Designing an antibody Fv against an IclR family transcriptional regulator

The target is an IclR family transcriptional regulator from Pseudomonadota.

Target sequence: MAGSQIERAFSLVESLTGEPQGLPLQTLAERLDIPKSAAHRMLTELVRLGYVRQNRENSRYQLSAKLVALGFRYLASNGADIIQPILDRLAPGQR

Starting Fv, numbered sequentially along each chain: VH: EVQLVESGGGLVQPKGSLKLSCAASGFTSPSPFQNWVRQAPGKGLEWVARIITLFGVIVTYYADSVKDRFTISRDDSQSMLYLQMNNLKTEDTAMYYCVRGFFLYWGQGTSVTVSS VL: DIQMTQSPASLSASVGETVTITCRASGNIDDELAWFQQKQGKSPQLLVYNADELLDGVPSRFSGSGSGTQYSLKINSLQPEDFGSYYCQHNYSYPPTFGGGTKLEIK

This is the structural model for those sequences.
């Protein structure tokens, strides 16, 4: 798979971060500056894989809990190693 | 109404430098994917550079013909894209287009002529 | 690098004719192919993406086809406003590259 497809997919995922109400297709397409049907095609694959869900009533897309579950699995085995560098960047010299 | 407007083109001598700008207006958000594409007089299209912003990380790509001479950069607070061009060659003579996304939105272009 | 070989380089046709422009990639591009129209003195405009999907607002007389390494743009019932230059382009891998172009002239 070409790197530009991966970059587009993760950009869709990033656009949905911080959006608990989800985003409509038109907004996602606008944020990536791609045609609406191209965004729809990629979102359909992300929904099929279970990383994105689409609300049946308003058609908005939002991240699924699958990504959170992946993060918790990794934190369960490596939590201090992952979190400490982030804390050091946010407040160096304070903990 | 969305718009991309390039500026900063002109006449420059070989080995000179020039900085191109592209102002974006009417877009609801900064693009994660922005490009420069050029077209030499009477010739076809050539992709020059891409800048990507993903999870706070900036990634840049360049055509081999401009690598180490050109630098793509962006300023999202001013909705600007830039192309710093150093050590210019006559082969760099072209119309330079600012392009958003995967080639969906194009500016009108700015002309660069590299000549003695 | 994937090279795009576009043919013909120039083409003359009459209004009402059907024309086809072809583009061959030097390696598989997995349908990551676009077609652009550029009228004299203007910026290129996207017509087709993903090999066969028309951008909204493009007349239905345009159609894209192909897969793998072989792609085509077909213009049915050619109109006077269709003359200009046409470019294919892949965005499968770095660098994205364009075909050499086809200049379409009306007889």
């Amino acid at each position: 798979m070409a790197g530009s497809q991966i970059e587009r997919a993760f950009s869709l995922v990033e656009s949905l971060t911080g959006e608990p109400q989800g985003l409509p297709l038109q907004t996602l397409a606008e944020r990536l500056d791609i045609p609406k049907s191209a965004a729809h095609r990629m979102l359909t694959e992300l929904v099929r894989l279970g990383y994105v869900r689409q609300n049946r009533e308003n058609s908005r897309y939002q991240l699924s809990a699958k990504l959170v579950a992946l993060g918790f699995r990794y934190l369960a085995s490596n939590g201090a190693d992952i979190i400490q560098p982030i804390l050091d960047r946010l407040a160096p010299g304070q903990r | 109404e969305v718009q991309l407007v390039e500026s900063g083109g002109g006449l420059v001598q070989p080995k000179g430098s020039l900085k191109l700008s592209c102002a974006a207006s009417g877009f609801t958000s900064p693009s994660p994917f922005q490009n420069w594409v050029r077209q030499a007089p009477g010739k076809g299209l050539e992709w020059v550079a891409r800048i990507i912003t993903l999870f706070g990380v900036i990634v840049t790509y360049y055509a081999d013909s401009v690598k180490d001479r050109f630098t793509i950069s962006r300023d999202d607070s001013q909705s600007m894209l830039y192309l710093q061009m150093n050590n210019l060659k006559t082969e760099d003579t072209a119309m330079y287009y600012c392009v958003r996304g995967f080639f969906l939105y194009w500016g009108q272009g700015t002309s660069v002529t590299v000549s003695s | 690098d994937i090279q795009m070989t576009q043919s013909p380089a120039s083409l003359s046709a009459s209004v009402g004719e059907t024309v086809t422009i072809t583009c061959r990639a030097s390696g598989n591009i997995d349908d990551e192919l676009a077609w652009f129209q550029q009228k004299q003195g203007k910026s290129p405009q996207l017509l087709v993406y993903n090999a066969d999907e028309l951008l909204d607002g493009v007349p239905s007389r345009f159609s894209g086809s192909g897969s793998g390494t072989q792609y085509s743009l077909k213009i049915n019932s050619l109109q006077p406003e269709d003359f200009g230059s046409y470019y294919c382009q892949h965005n499968y891998s770095y660098p994205p590259t364009f075909g050499g172009g086809t200049k379409l002239e009306i007889k």

All structures and changes in binding described here come from computation, not from measurement.

1. Q: VL Leu55, in CDR-L2, rests against target Pro35. What does the replacement VL L55F do? A: Predicted binding is about the same, and the starting design remains the incumbent, the best design so far. Phenylalanine also rests on Pro35, and its larger ring apparently finds nothing more to grip.

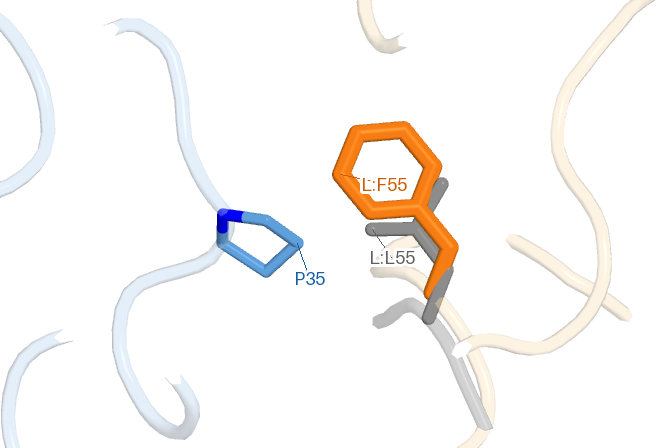
VL L55F beside target Pro35, with the old side chain in gray, the new one in orange and the target in blue. Each close-up shows one of several predicted models, with close polar atoms joined by dashes; the text counts only contacts that most of the models share.

2. Q: VH Ile52 lies against target Glu7, while the framework residue VL Tyr49 covers target Pro35 and Ala38 and hydrogen-bonds to Ser37. How does VH I52L/VL Y49M fare? A: Predicted binding is weaker. Both new side chains keep the packing partners, but methionine has no hydroxyl and the Ser37 bond disappears. That loss is a plausible cause, though the leucine may contribute.

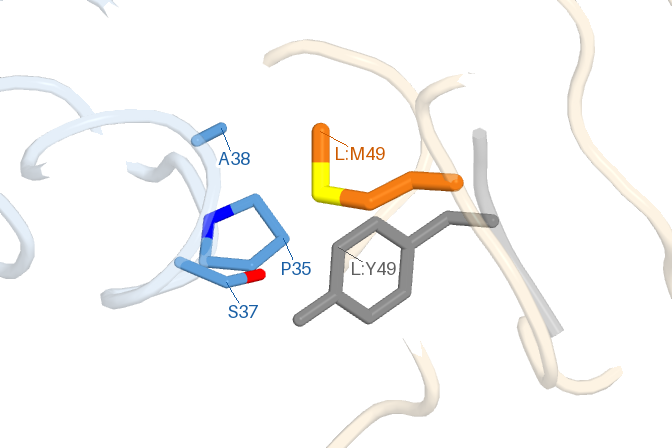
VL Y49M with target Pro35, Ser37 and Ala38.

3. Q: VL Glu32 hydrogen-bonds to target Gln5 and forms a salt bridge with Arg8, and VL Glu53 does likewise with target Ser37 and Arg41. What follows from VL E32W/E53Y? A: Binding is predicted to be far weaker. The complex cannot be modelled reliably, so the new contacts are unknown. Trading acids for bulky aromatics opposite arginines probably sacrifices charge pairing and may crowd the interface.

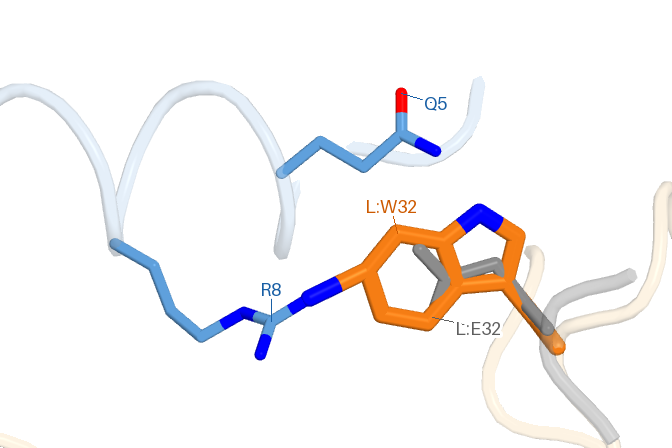
VL E32W with target Gln5 and Arg8.

4. Q: VH Gln34 has no consistent target contact, and VH Phe102, in CDR-H3, presses on target Arg8 and Ile34. What happens with VH Q34L/F102I? A: Predicted binding is stronger, and this variant becomes the incumbent. VH Ile102 keeps both partners and adds a backbone-to-backbone hydrogen bond with target Asp33, while VH Tyr61 gains packing on target Glu7. The smaller side chain may let the loop settle closer. VH Leu34 still makes no steady contact, but could help indirectly.

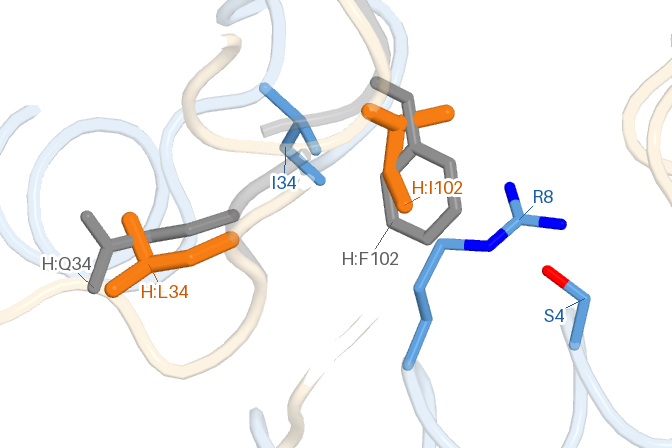
VH Q34L/F102I with target Ser4, Arg8 and Ile34.

5. Q: VH Phe33, in CDR-H1, lies across Glu7, Arg8 and Ser11 of the target's first helix, and VL Tyr92 touches target Ala2. What is the effect of VH F33L/VL Y92E? A: The prediction is for much weaker binding. VH Leu33 has no lasting hold on the helix, and VL Glu92 only grazes target Met1 and Ala2. Lost aromatic packing is the likely reason, though the two replacements cannot be separated here.

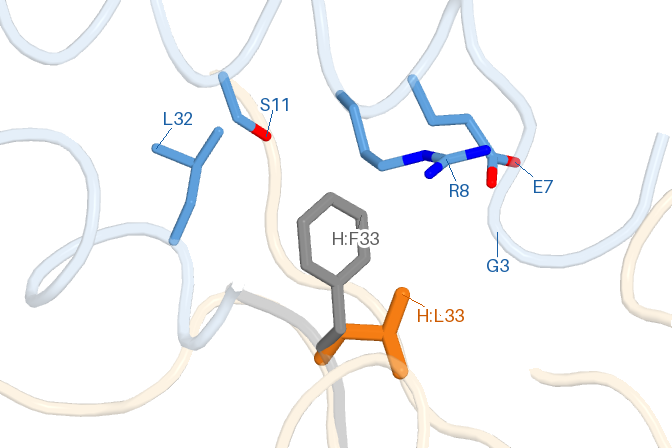
VH F33L with target Glu7, Arg8, Ser11 and Leu32.

6. Q: VH Ser31 hydrogen-bonds to target Asp33, and in the incumbent VL Glu53 only brushes target Ser37 and Arg41. How does VH S31L/VL E53D compare? A: Its predicted binding is weaker. VL Asp53 and VL Asp52 each form a salt bridge with Arg41, but VH Leu31 merely leans on Asp33, and VH Ile102 loses its backbone bond there. The hydrogen bonds around Asp33 may be worth more than the added charge pairs.

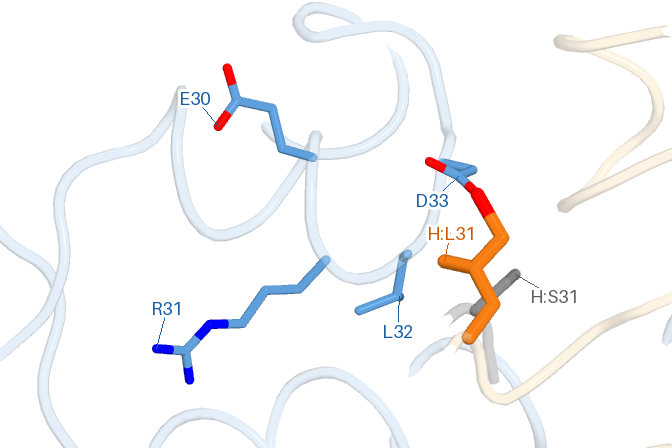
VH S31L with target Glu30, Arg31, Leu32 and Asp33.

7. Q: VH Gly101 skims target Leu32 and Asp33, while VH Ile102 contacts target Arg8 and Ile34 and bonds to the Asp33 backbone. What does VH G101A/I102F bring? A: Predicted binding becomes far weaker. No dependable model of the complex emerges, so contacts cannot explain it. One possibility is that an added methyl and a restored ring leave CDR-H3 too bulky to sit close.

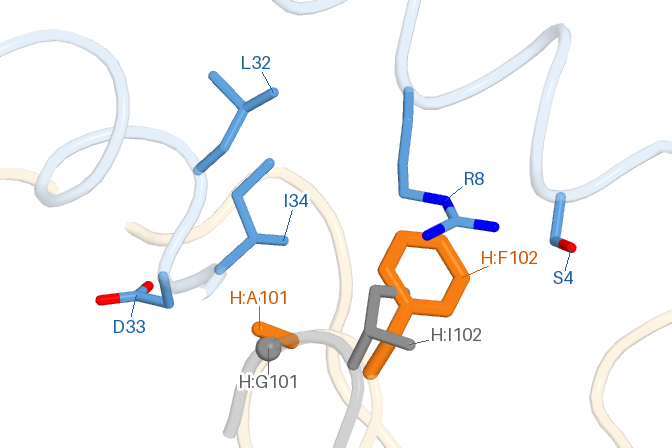
VH G101A/I102F with target Arg8, Leu32, Asp33 and Ile34.

8. Q: VL Tyr49 lies over target Pro35, Ser37 and Ala38 and hydrogen-bonds to Ser37. What comes of VL Y49N? A: Binding is predicted to be stronger, making this the incumbent. Asparagine keeps the Pro35 contact and the Ser37 bond, while VL Asn50 now packs against target Arg41 and VL Glu53 against Ser37. A short polar side chain seems to let its neighbours approach while preserving the bond that methionine lacks.

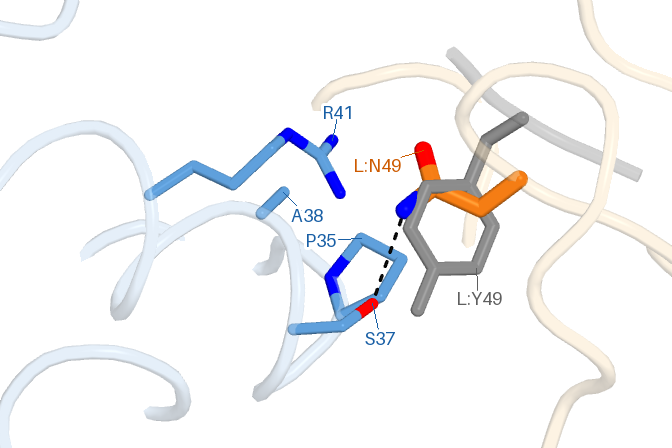
VL Y49N with target Pro35, Ser37, Ala38 and Arg41.

9. Q: VL Asn91, in CDR-L3, hydrogen-bonds to target Ser4. Where does VL N91D lead? A: Predicted binding is essentially unchanged, so the incumbent stays. Aspartate keeps the Ser4 bond and adds one from its backbone to target Arg8, but VL Leu55 slips off target Pro35. The gain and loss may cancel.

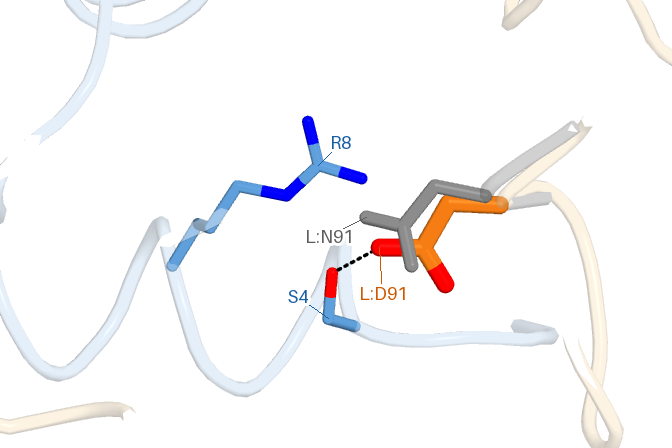
VL N91D with target Ser4 and Arg8.

10. Q: VH Ser31 bonds to target Asp33, and VH Phe55, in CDR-H2, packs against target Phe10 and Glu14, its backbone bonding to the latter. How does VH S31K/F55H perform? A: Far weaker binding is predicted. VH Lys31 makes a salt bridge with Asp33 and bonds to the backbone of target Glu30. VH His55 bonds to Glu14, but both it and VH Leu54 are now off Phe10. The new polar contacts probably cannot repay the uncovering of that hydrophobic ring.

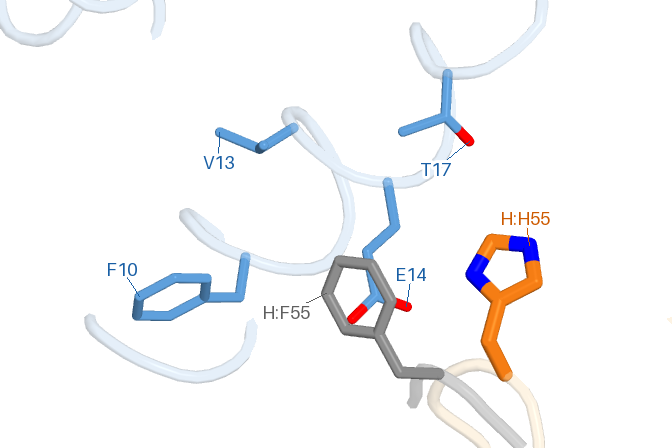
VH F55H with target Phe10, Val13, Glu14 and Thr17.

11. Q: VH Ser29 scarcely reaches target Arg31, while VL Tyr94 both packs against and hydrogen-bonds to target Glu7. What results from VH S29Q/VL Y94F? A: Predicted binding is weaker. VH Gln29 settles on Arg31 and VL Tyr92 on target Gln5, but VL Phe94 leaves Glu7 and only brushes target Met1. This suggests that the tyrosine hydroxyl anchors the ring beside the acid.

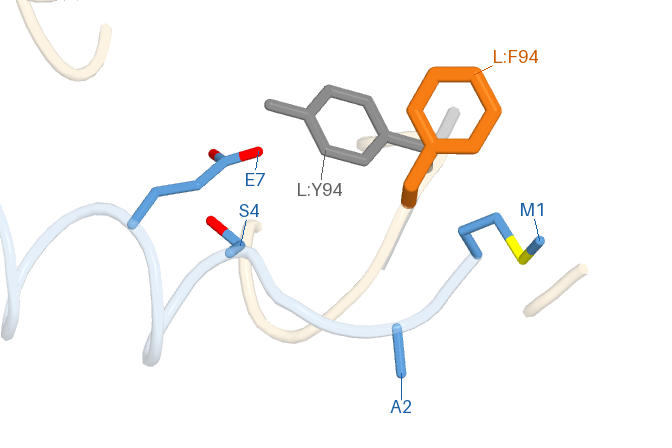
VL Y94F with target Met1, Ala2, Ser4 and Glu7.

12. Q: VH Ile52 and VL Tyr94 both touch target Glu7, the tyrosine with a hydrogen bond. What about VH I52L/VL Y94R? A: This variant has weaker predicted binding. VH Leu52 still meets Glu7, but VL Arg94 forms no salt bridge and only grazes target Met1. An opposite charge seems of little use without suitable geometry, although leucine, also present in variant 2, may share the cost.

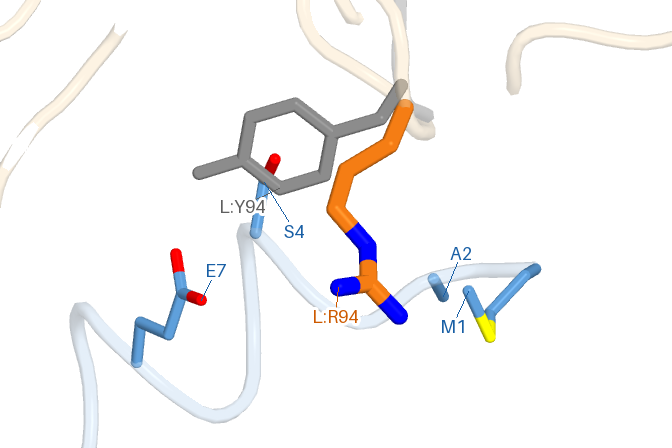
VL Y94R with target Met1, Ala2, Ser4 and Glu7.

13. Q: VH Ser29 makes only glancing contact with target Arg31. What does VH S29G do? A: Predicted binding holds level, and the incumbent is kept. Glycine has no regular target contact, so the serine side chain probably contributes little.

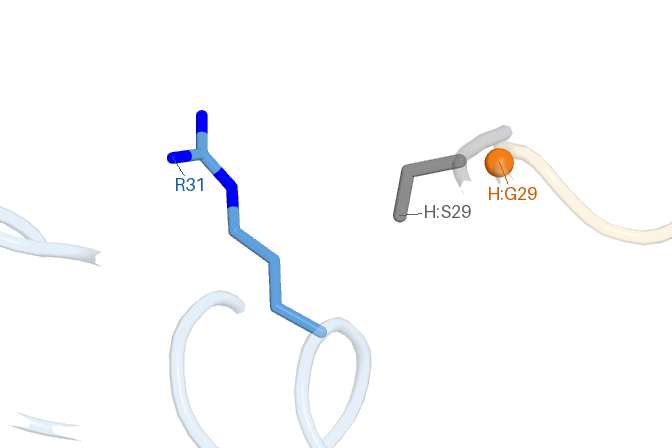
VH S29G beside target Arg31.

14. Q: VH Phe33 nestles among target Glu7, Arg8, Ser11 and Leu32, and VL Asn91 bonds to target Ser4. How does VH F33Y/VL N91S turn out? A: Binding is predicted to be weaker. VH Tyr33 hydrogen-bonds to Ser11 and the backbone of Glu7 and Arg8, yet no longer packs against Ser11 or Leu32. VL Ser91 holds Ser4 through its own backbone instead of its side chain. The added hydroxyl may pull the ring from its seat, though either replacement could be responsible.

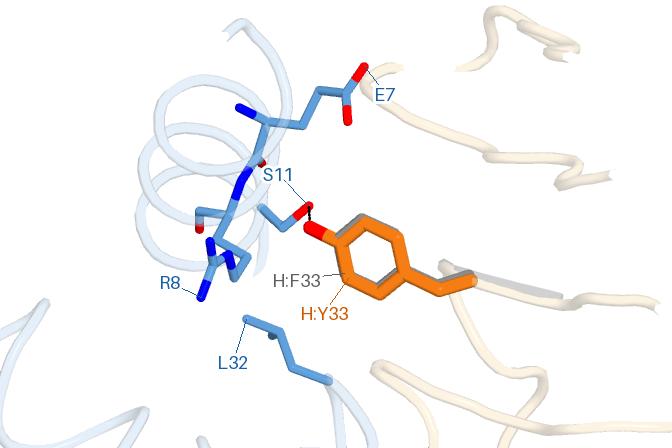
VH F33Y with target Glu7, Arg8, Ser11 and Leu32.

15. Q: VH Ile52 sits against target Glu7, and VL Glu53 now has a hydrogen bond to target Ser37 and a salt bridge with Arg41. What happens with VH I52V/VL E53S? A: Stronger binding is predicted, and the variant takes over as incumbent. VH Val52 retains Glu7, while VL Ser53 hardly reaches Ser37 and has no salt bridge. Elsewhere, VL Tyr92 gains packing on target Gln5, and VL Tyr94 a backbone-to-backbone bond with target Met1. Smaller side chains may let CDR-L3 seat better, but neither replacement can be credited alone.

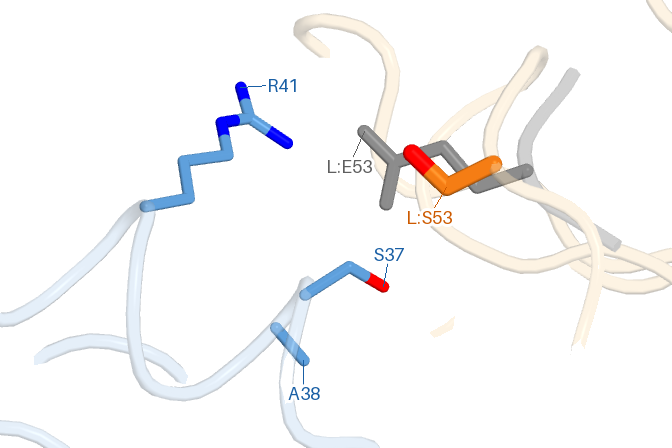
VL E53S with target Ser37, Ala38 and Arg41.

16. Q: VH Ile102 touches target Arg8 and Ile34 and bonds to the Asp33 backbone, while VL Asn49 engages target Pro35 and Ser37. What is the effect of VH I102F/VL N49Y, which restores both starting residues? A: Predicted binding is much weaker. The rings add contact with target Ser4 and Ala38, but the Asp33 backbone bond goes. VH Phe33 also loses target Leu32, VL Asn91 its bond to Ser4, and VL Tyr92 its hold on target Gln5. Together the larger residues appear to prop the surfaces apart.

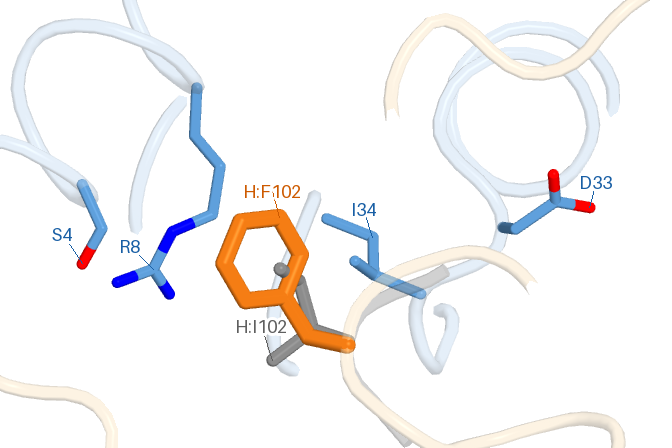
VH I102F with target Ser4, Arg8, Asp33 and Ile34.

17. Q: VH Pro32 leans on target Leu32, which VH Phe33 also contacts along with target Glu7, Arg8 and Ser11. How does VH P32A/F33Y fare? A: The prediction is far weaker binding. VH Ala32 only skims Ser11, and VH Tyr33 makes the hydrogen bonds of variant 14 with none of the packing. VH Ile102 comes off Arg8, and VL Tyr94 loses its bond to target Met1. Hydrogen bonds again seem a poor substitute for a snug fit, and removing proline may loosen the loop.

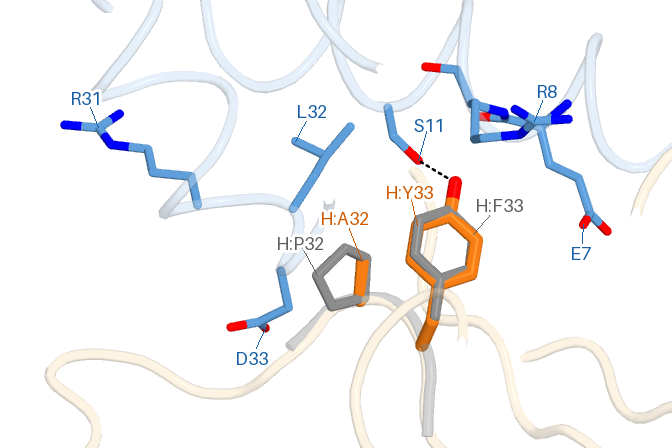
VH P32A/F33Y with target Glu7, Arg8, Ser11 and Leu32.

18. Q: VH Phe33 spans target Glu7, Arg8, Ser11 and Leu32. What does VH F33L do alone? A: Predicted binding is weaker. Leucine keeps no steady contact, and VH Tyr105 parts from target Asp33. Hydrophobicity alone appears insufficient without the ring's reach and flat face. The larger drop in variant 5 hints that VL Y92E has its own cost, though the incumbents differ.

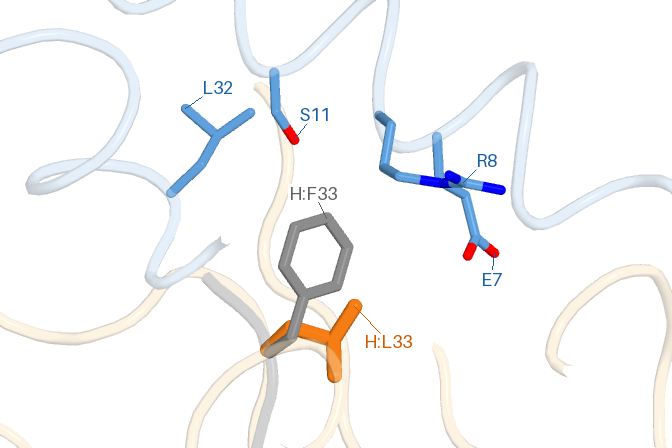
VH F33L with target Glu7, Arg8, Ser11 and Leu32.

The best design overall is variant 15, which carries VH Q34L/I52V/F102I and VL Y49N/E53S. Its predicted binding is far stronger than that of the starting design, and its interface is modelled with confidence.

Final sequence: VH: EVQLVESGGGLVQPKGSLKLSCAASGFTSPSPFLNWVRQAPGKGLEWVARIVTLFGVIVTYYADSVKDRFTISRDDSQSMLYLQMNNLKTEDTAMYYCVRGIFLYWGQGTSVTVSS VL: DIQMTQSPASLSASVGETVTITCRASGNIDDELAWFQQKQGKSPQLLVNNADSLLDGVPSRFSGSGSGTQYSLKINSLQPEDFGSYYCQHNYSYPPTFGGGTKLEIK

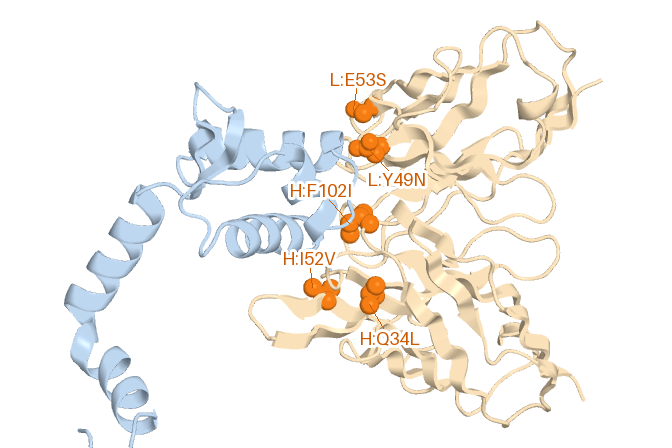
The whole final complex, with the target in pale blue, the Fv in pale orange and side chains that differ from the start as orange spheres.

Along the target's first helix, the predictions favor phenylalanine at VH 33, bridging target Glu7, Arg8 and Ser11 to Leu32, and hydrophobic cover for target Phe10 from VH Leu54 and Phe55. Target Glu7 suits the hydroxyls of VH Tyr61 and VL Tyr94, with a compact valine at VH 52 alongside. An acid at VL 32 pairs with target Arg8, and asparagine or aspartate at VL 91 bonds to target Ser4.

Around target Asp33, the favored partners are VH Ser31 for a hydrogen bond and VH Arg100 for a salt bridge, with VH Gly101 and Ile102 keeping the loop compact. Near target Pro35 and Ser37, the predictions prefer a short polar residue at VL 49 and accept serine at VL 53, with VL Asp30 pairing with target Arg41 in the final model. VH 29 and VL 55 tolerate the single replacements tried.

The predictions argue against restoring rings at VH 102 and VL 49, putting aromatics at both VL 32 and VL 53, giving up VL Tyr94, or trading the packing at VH 33 and VH 55 for extra polar bonds.